Q: The target is a Bacillota nucleotidyl transferase of the AbiEii/AbiGii toxin family.

Target sequence: MPVPLKIDISTGDVITPREIHHQYKLLLEDRSIMLWSYNLETLLSEKIQTVLARGLLNTRMRDFYDLYELSRIYYNKIDIATLKAAFIATCAKRNPKNLRQDAPQVIMKIQQDNTLMALWKSYQKKYTYAVKISYEDIMLSLIQLWKLING

Starting minibinder: SEEERRERQREYLRRRLEVLRRLVERHRGEPRGPEAAEIFELLVAYFESGALRTSEELNEFVENLVFYYYLFFGDDDGEDSPEFHELVYQFQQQ

Here is the predicted structure of the unmutated complex.
């Protein structure tokens, strides 16, 4: 399990550009298992759990956008074993009944729901960054992430 | 030109850091607020140091800012979050 790397910014003395670059590179030195990677899987697990647990009641379209964006940028950096462990831990903490059993049906219902589709179209009209992201695109991201967890 | 493209990318990064500064202030009183502020100071210092010269370096820094945003501000419901996302989108169009 990756451990967070604590950044130590020096007190009051002038910090040189070389020192700043060195501290930043230490943060990035082990990017694939770095503190960001551990938090990525936890973050994804919590968002996925929320979407699946709320099902059709989740009208926060930003949650779907977040899953799409995180997947698009970081899919190839996801550690599948860590993601599965994070999802199990999230479910244990929140104690949702039958979530894993119900998830395929919940996803299918979300995909087919006209109200959520209409909310996504409204989200696209409000925010330029979402204009080219179809409802199918955000559902594909959710399905892909679920397959990593359940496979 | 490539240099014009990189300069536009740097401009979107500056604006994104301004949005993140507002988010840091909004969340300063939360348990992780001081940690977020410390990391933000390093991110700003690194950007301002002039170390980001290539498109690869700029793209890598953007990915770090996106992850930093989600780590500390992913549940923020204010208008700064959509603004952050718009700046990521505009950077990616360069």
């Amino acid at each position: 399990m990756p451990v967070p790397l604590k950044i130590d910014i020096s007190t009051g003395d002038v910090i040189t550009p070389r020192e700043i670059h060195h501290q930043y590179k230490l943060l990035l030195e082990d990017r694939s298992i770095m503190l960001w990677s551990y938090n990525l899987e936890t973050l994804l697990s919590e968002k996925i759990q929320t979407v699946l647990a709320r099902g059709l009641l989740n009208t926060r379209m930003r949650d779907f956008y977040d899953l799409y964006e995180l997947s698009r940028i970081y899919y190839n950096k996801i550690d599948i074993a860590t993601l599965k462990a994070a999802f199990i831990a999230t479910c244990a903490k929140r104690n949702p009944k039958n979530l894993r059993q119900d998830a395929p049906q919940v996803i299918m219902k979300i995909q087919q729901d006209n109200t959520l589709m209409a909310l996504w179209k409204s989200y696209q009209k409000k925010y330029t960054y979402a204009v080219k992201i179809s409802y199918e695109d955000i559902m594909l991201s959710l399905i892909q992430l679920w397959k990593l967890i359940n496979g | 030109s490539e240099e014009e493209r990189r300069e536009r990318q740097r401009e979107y990064l500056r604006r994104r850091l301004e949005v993140l500064r507002r988010l840091v202030e909004r969340h300063r009183g939360e348990p992780r607020g001081p940690e977020a502020a410390e990391i933000f100071e390093l991110l700003v210092a690194y950007f301002e140091s002039g170390a980001l010269r290539t498109s690869e370096e700029l793209n890598e820094f953007v990915e770090n800012l996106v992850f930093y945003y989600y780590l500390f501000f992913g549940d923020d419901d204010g208008e700064d979050s959509p603004e952050f996302h718009e700046l990521v989108y505009q950077f990616q169009q360069q």

A: All structures and binding changes here are computed predictions, not laboratory measurements.

Q: In the binder, Leu42 (helix 2) rests against target Ile7, Gln23 and Tyr24, Phe61 (helix 3) meets Tyr24, and loop residue Asp76 has a backbone hydrogen bond with target Arg62. Should Leu42→Tyr/Phe61→Leu/Asp76→Glu go into affinity maturation?

A: No; predicted binding falls sharply. The variant finds no reliable placement, so its contacts offer no explanation. The starting design remains the baseline.

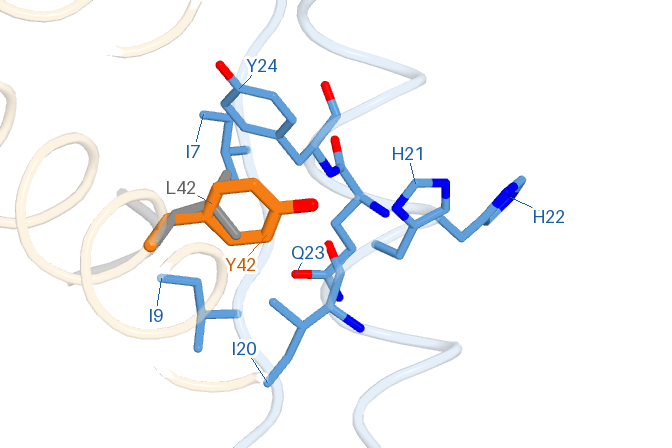
Leu42→Tyr, overlaid on the earlier pose near target Ile7, Gln23 and Tyr24, with the old side chain gray, the new orange and target residues blue. The close-ups each come from a single predicted structure, whose polar contacts are dashed; the discussion ignores those that don't recur across predictions.

Q: Binder Glu30, in a loop, has no lasting contact, and Val88 (helix 4) grazes target Glu69. Should I expect Glu30→Asp/Leu42→Glu/Val88→His to change binding?

A: Yes, for the better by prediction, making this the baseline. Glu42 forms a salt bridge with target Arg31, His88 brushes target Glu69, Arg72 and Ile73, and Asp30 stays free. Binder Glu57 also pairs with target Lys25. Complementary charges plausibly help, though no mutation is isolated.

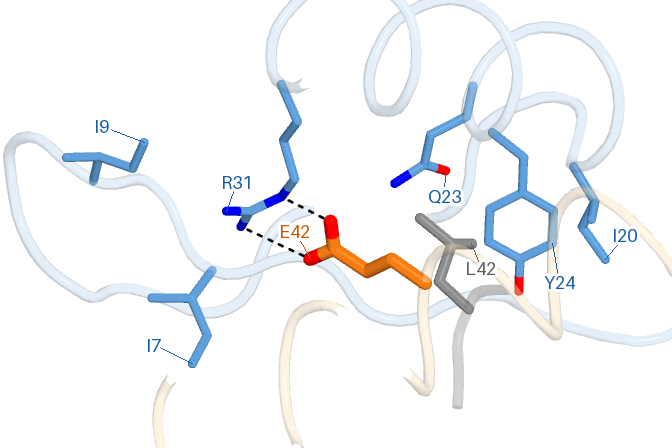
Leu42→Glu, with target Ile7, Tyr24 and Arg31.

Q: In helix 3, binder Glu63 pairs with target Lys77 and has a backbone hydrogen bond with Tyr74, while Tyr69 skims target Arg62. Binder Tyr89 (helix 4) lies against target Thr128 and Tyr129. How does Glu63→Thr/Tyr69→His/Tyr89→Ile stack up against the baseline?

A: Far behind in predicted binding, with no dependable pose. Removing both an acid and an interface ring may be too much.

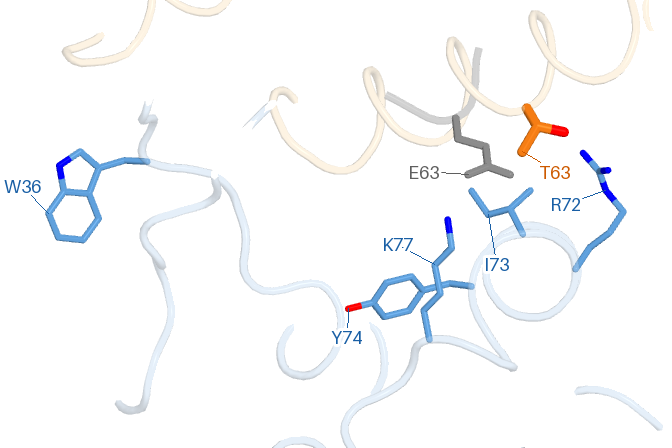
Glu63→Thr, with target Ile73, Tyr74 and Lys77.

Q: Binder Ile39 (helix 2) leans on target Arg31, loop residue Arg53 has no steady partner, and Pro82 (helix 4) touches target Tyr127. Should Ile39→Arg/Arg53→Glu/Pro82→Asp go forward?

A: Yes; it is predicted to boost binding and becomes the baseline. Asp82 stays against Tyr127 and adds a salt bridge to target Arg62, which binder His85 now touches too. Arg39 and Glu53 hold no contacts, so the new charge pair is the likeliest contributor.

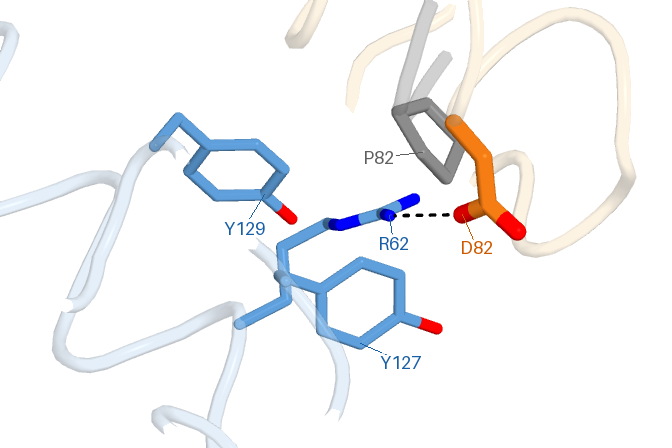
Pro82→Asp, with target Arg62, Tyr127 and Tyr129.

Q: In this baseline, binder Glu42 has no steady contact, while Asp82 pairs with target Arg62. Would restoring the original residues, Glu42→Leu/Asp82→Pro, leave binding intact?

A: No, it is expected to worsen. Leu42 finds no partner, and Pro82 touches target Tyr127 but cannot form the salt bridge. Binder His85 also leaves Arg62. Losing those contacts may contribute, but the two reversions aren't separated.

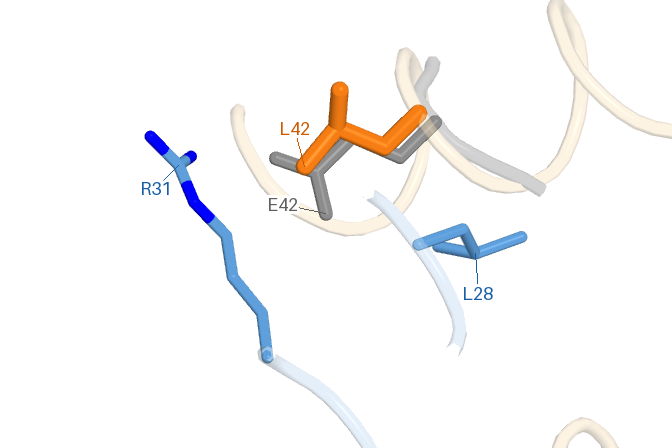
Glu42→Leu, with target Leu28 and Arg31.

Q: Binder Glu63 still pairs with target Lys77, and nearby Val66 nestles against target Ile73 and Tyr74. How does Glu63→Tyr/Val66→Ile compare?

A: It trails the baseline in predicted binding. Tyr63 lies against Ile73 and Lys77 and retains the backbone hydrogen bond, while Ile66 keeps valine's partners. A neutral ring seems a poor substitute for an acid beside this lysine, consistent with the step containing Thr63.

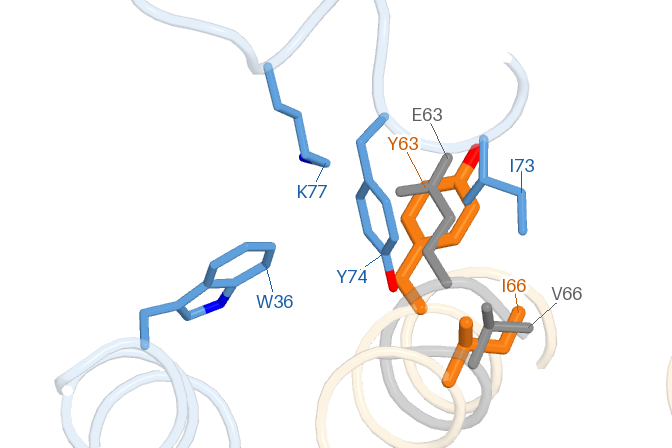
Glu63→Tyr/Val66→Ile, with target Ile73, Tyr74 and Lys77.

Q: Binder Arg39 is unpartnered. In helix 4, Glu86 grazes target Thr128 and Tyr129, which Tyr89 sits against. Is Arg39→Lys/Glu86→Gly/Tyr89→Phe worth taking into maturation?

A: No; it seems to undermine predicted binding badly. Lys39 reaches target Leu35, Gly86 skims Tyr129 and Phe89 keeps tyrosine's contacts, but binder Gln92 loses its hydrogen bond to target Glu69. These changes look small for such a drop; glycine may loosen the helix.

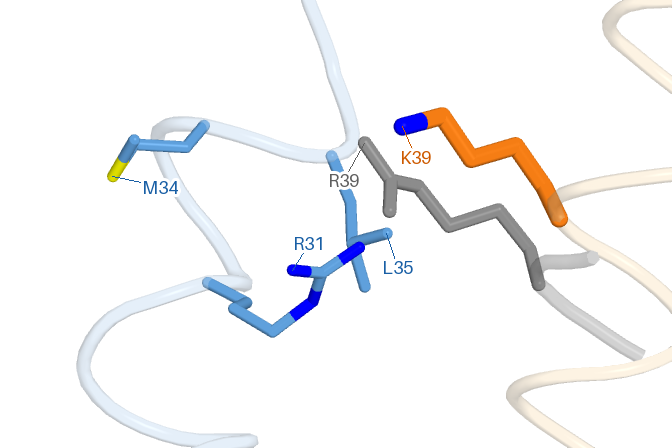
Arg39→Lys, with target Arg31, Met34 and Leu35.

Q: Binder Ala45 (helix 2) and Ala51 (the following loop) lightly touch target Tyr24 and His21, respectively, and Glu48 is free. Should I expect Ala45→Leu/Glu48→Trp/Ala51→Gln to alter binding?

A: Yes, much for the worse in the prediction. Leu45 meets target Ile7, Tyr24 and Leu28, Trp48 spreads over Ile7, Ile9, Thr11 and Gly12, and Gln51 touches nothing. Yet binder Tyr46 loses Tyr24. The added bulk may disrupt the existing fit, so extra contacts need not help.

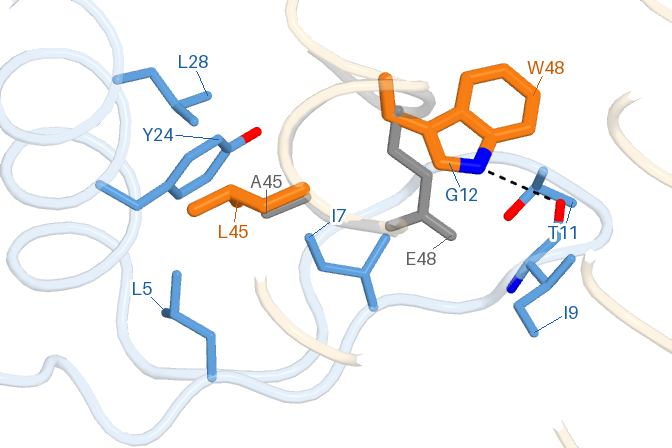
Glu48→Trp/Ala45→Leu near target Ile7, Ile9 and Tyr24, with the old binder overlaid on the new pose.

Q: Binder Glu42, Glu48 and Val62 (helix 3) all lack steady target contacts. Where does Glu42→Ala/Glu48→Arg/Val62→Phe stand against the baseline?

A: Far behind it, as modelled. Ala42 touches target Leu27, the other two stay unengaged, and the binder shifts, parting its Phe67 from target Trp36. Replacing two acids or crowding the binder's own helices with phenylalanine could be responsible.

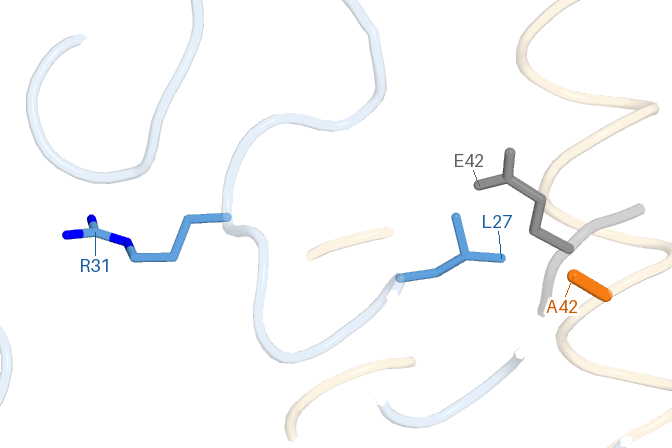
Glu42→Ala, with target Leu27 and Arg31.

Q: In helix 3, binder Glu57 is currently unpaired, and Phe67 sits against target Trp36, Asn39 and Leu40. Binder His88 hydrogen-bonds to target Glu69. Should Glu57→Gln/Phe67→Leu/His88→Ile advance?

A: No; predicted binding weakens. Gln57 brushes target Lys25, Leu67 keeps Trp36 and Leu40 but loses Asn39, and Ile88 cannot supply the hydrogen bond. The pose shifts too. Target Glu69 probably prefers a polar neighbor, though any of these mutations could contribute.

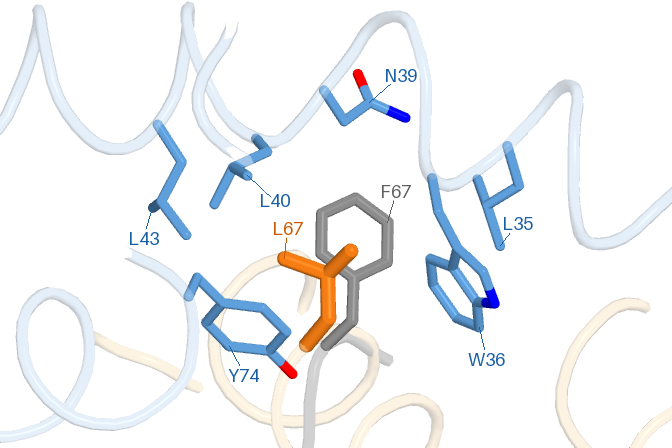
Phe67→Leu, with target Trp36, Asn39 and Leu40.

Q: Binder Tyr46 (helix 2) covers target Tyr24 and Leu28, and Ser49 is free. Binder Tyr70 (helix 3) touches target Leu70 and hydrogen-bonds to Asp66. Will Tyr46→Phe/Ser49→Glu/Tyr70→Phe leave binding intact or change it?

A: Change it, for the worse by prediction. Both rings keep their packing partners and Glu49 gains none, but the bond to Asp66 vanishes with the hydroxyl. That suggests position 70 benefits from both a ring and a hydrogen-bond donor.

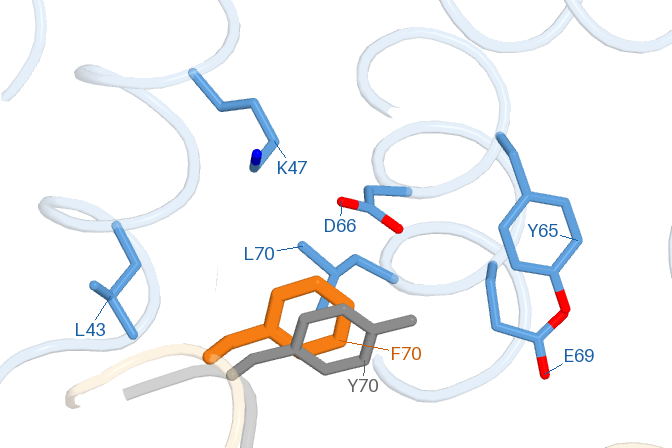
Tyr70→Phe, with target Lys47, Asp66 and Leu70.

Q: Binder Glu57 is unpaired, its helix neighbor Glu60 grazes target Glu29, and loop residue Gly74 has a backbone hydrogen bond with target Arg60. How does Glu57→Leu/Glu60→His/Gly74→Asp stack up?

A: Behind the baseline in computed binding. Leu57 meets target Lys25, and His60 meets Leu28. Asp74 pairs with target Lys47 but also approaches the negative Asp66. The pose shifts, and binder Phe67 loses Trp36. Repulsion and the loss of glycine's flexibility may outweigh the new salt bridge.

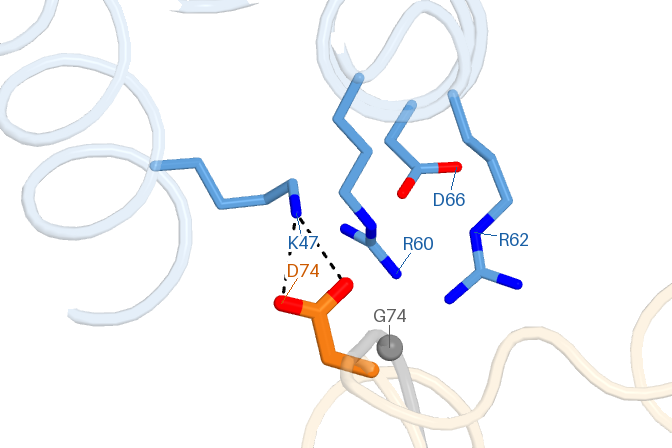
Gly74→Asp, with target Lys47, Arg60, Arg62 and Asp66.

Q: Binder Glu42 is unengaged, Tyr46 spans target Tyr24 and Leu28, and Leu71 (helix 3) just reaches target Leu43. Does Glu42→His/Tyr46→Ile/Leu71→Ile belong in the maturation round?

A: No; it is predicted to reduce binding. His42 finds no partner, Ile46 keeps only Tyr24, and Ile71 touches target Tyr38. Isoleucine may cover this patch less well than tyrosine, although the other mutations cloud the comparison.

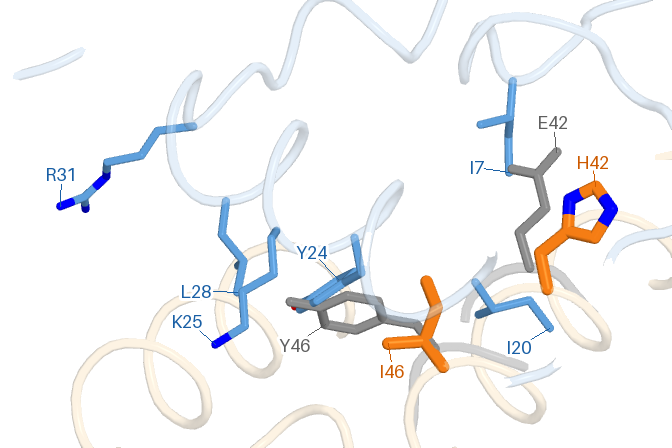
Tyr46→Ile/Glu42→His, with target Tyr24, Leu28 and Arg31.

Q: Binder Asn64 (helix 3) skims target Leu28, Ser32 and Trp36, while Asp82 engages target Arg62 and Tyr127. Should I expect Asn64→Asp/Asp82→Pro to change binding?

A: Predicted binding stays roughly intact, and the baseline is unchanged. The binder adopts a different pose, however, with Pro82 out of contact and Asp64 pairing with Arg62. One acid may be standing in for another, so this says little about Asp82's value in the baseline pose.

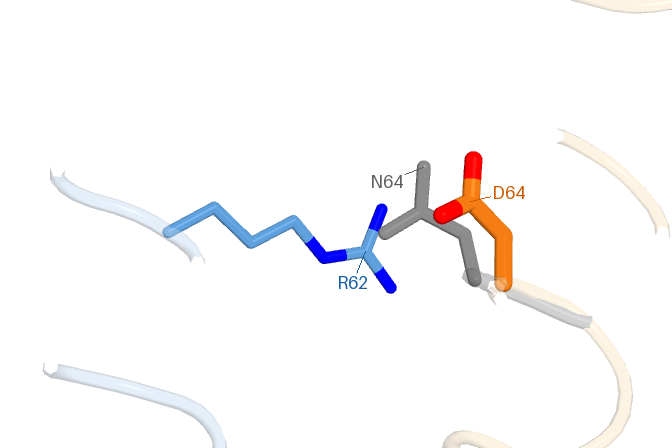
Asn64→Asp near target Arg62, with the old binder overlaid on the new pose.

Q: Binder Phe67 sits against target Trp36, Asn39 and Leu40, with a backbone hydrogen bond to Tyr74, and Tyr69 grazes target Arg62. How does Phe67→Met/Tyr69→Lys compare with the baseline?

A: Ahead in predicted binding, so it takes over. Met67 keeps that bond and fits against Trp36, Leu40 and Tyr74, while Lys69 has no steady contact. Binder Ser49 also reaches target Tyr24. Flexible, unbranched methionine may suit this hydrophobic patch better than phenylalanine or leucine, though Lys69 could contribute.

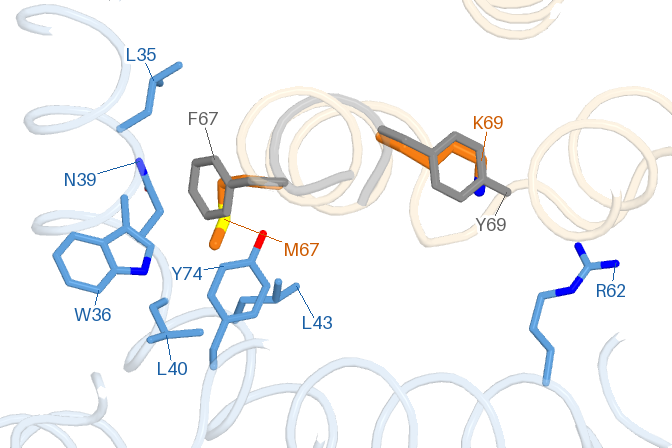
Phe67→Met/Tyr69→Lys, with target Trp36, Leu40, Arg62 and Tyr74.

Q: Binder Phe47 (helix 2) has no target partner, Asn64 now hydrogen-bonds to target Ser32, and Met67 touches Trp36, Leu40 and Tyr74. Should Phe47→His/Asn64→Glu/Met67→Phe go forward?

A: No; modelled binding declines. His47 stays unengaged and Glu64 keeps the Ser32 bond. Phe67 adds target Leu35 and Asn39, but binder Glu63 and Val66 lose their packing against target Tyr74, and binder Lys69 nears the positive Arg62. The ring may unsettle its neighbors.

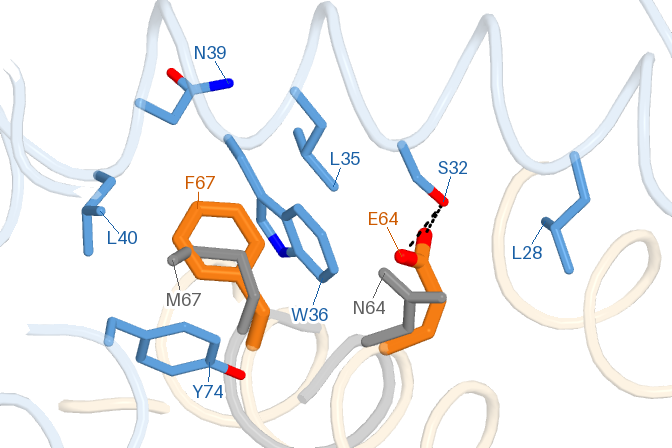
Met67→Phe/Asn64→Glu, with target Ser32, Trp36 and Tyr74.

Q: Binder Val62 has no target contact, Met67 occupies the same patch, and Gln92 (helix 4) hydrogen-bonds to target Glu69. Would Val62→Ala/Met67→Phe/Gln92→Glu preserve binding?

A: No, the prediction is weaker. Ala62 stays unengaged, and Glu92 pairs with target Arg72 but sits near the like-charged Glu69. With Phe67 back, binder Glu63 and Val66 again lose their packing against Tyr74, which supports methionine without isolating it.

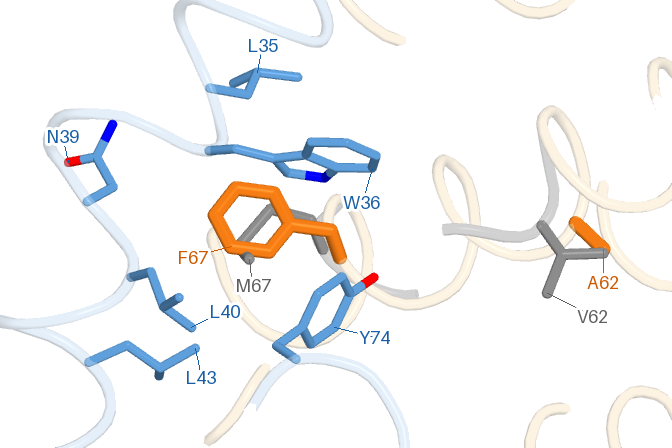
Met67→Phe/Val62→Ala, with target Trp36, Leu40 and Tyr74.

Q: Which design is best overall?

A: The one carrying Glu30→Asp/Ile39→Arg/Leu42→Glu/Arg53→Glu/Phe67→Met/Tyr69→Lys/Pro82→Asp/Val88→His. It is predicted to bind far better than the start, with a confidently modelled interface.

Its sequence: SEEERRERQREYLRRRLEVLRRLVERHRGDPRGPEAAERFEELVAYFESGALETSEELNEFVENLVMYKYLFFGDDDGEDSDEFHELHYQFQQQ

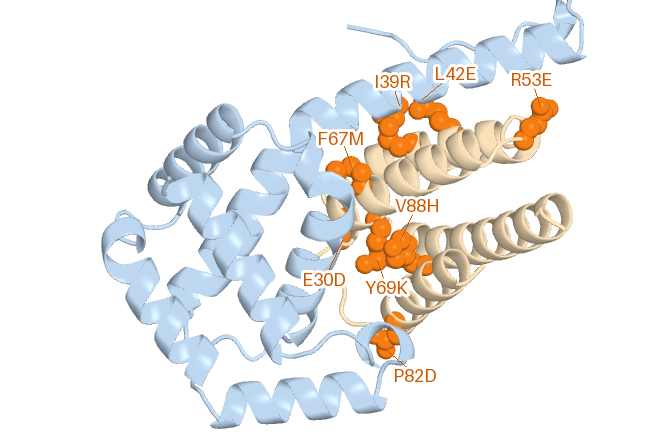
The final complex, with the target pale blue, the binder pale orange and side chains that differ from the start as orange spheres.

Q: What does this target want from a binder?

A: The predictions favor hydrophobic packing bordered by matched charges, although mutations came in groups, so individual preferences are inferences. Binder Tyr46 and Phe61 cover the target's Tyr24 and Leu28 patch, Val66 and flexible Met67 fit around target Trp36, Leu40, Ile73 and Tyr74, and Tyr89 rests on target Thr128 and Tyr129.

Acids suit the positive surroundings: binder Glu42 faces target Arg31, Glu57 faces Lys25, Glu63 faces Lys77, Asp77 reaches Arg60 and Arg62, and Asp82 joins it at Arg62. The target's acids favor hydrogen-bond donors, with binder Tyr70 at Asp66, and His88 and Gln92 at Glu69.

The predictions argue against extra bulk at binder positions 45 and 48, glycine within helix 4, removing Tyr70's hydroxyl, and acids at 74 or 92, where a new salt bridge comes with a like-charged neighbor.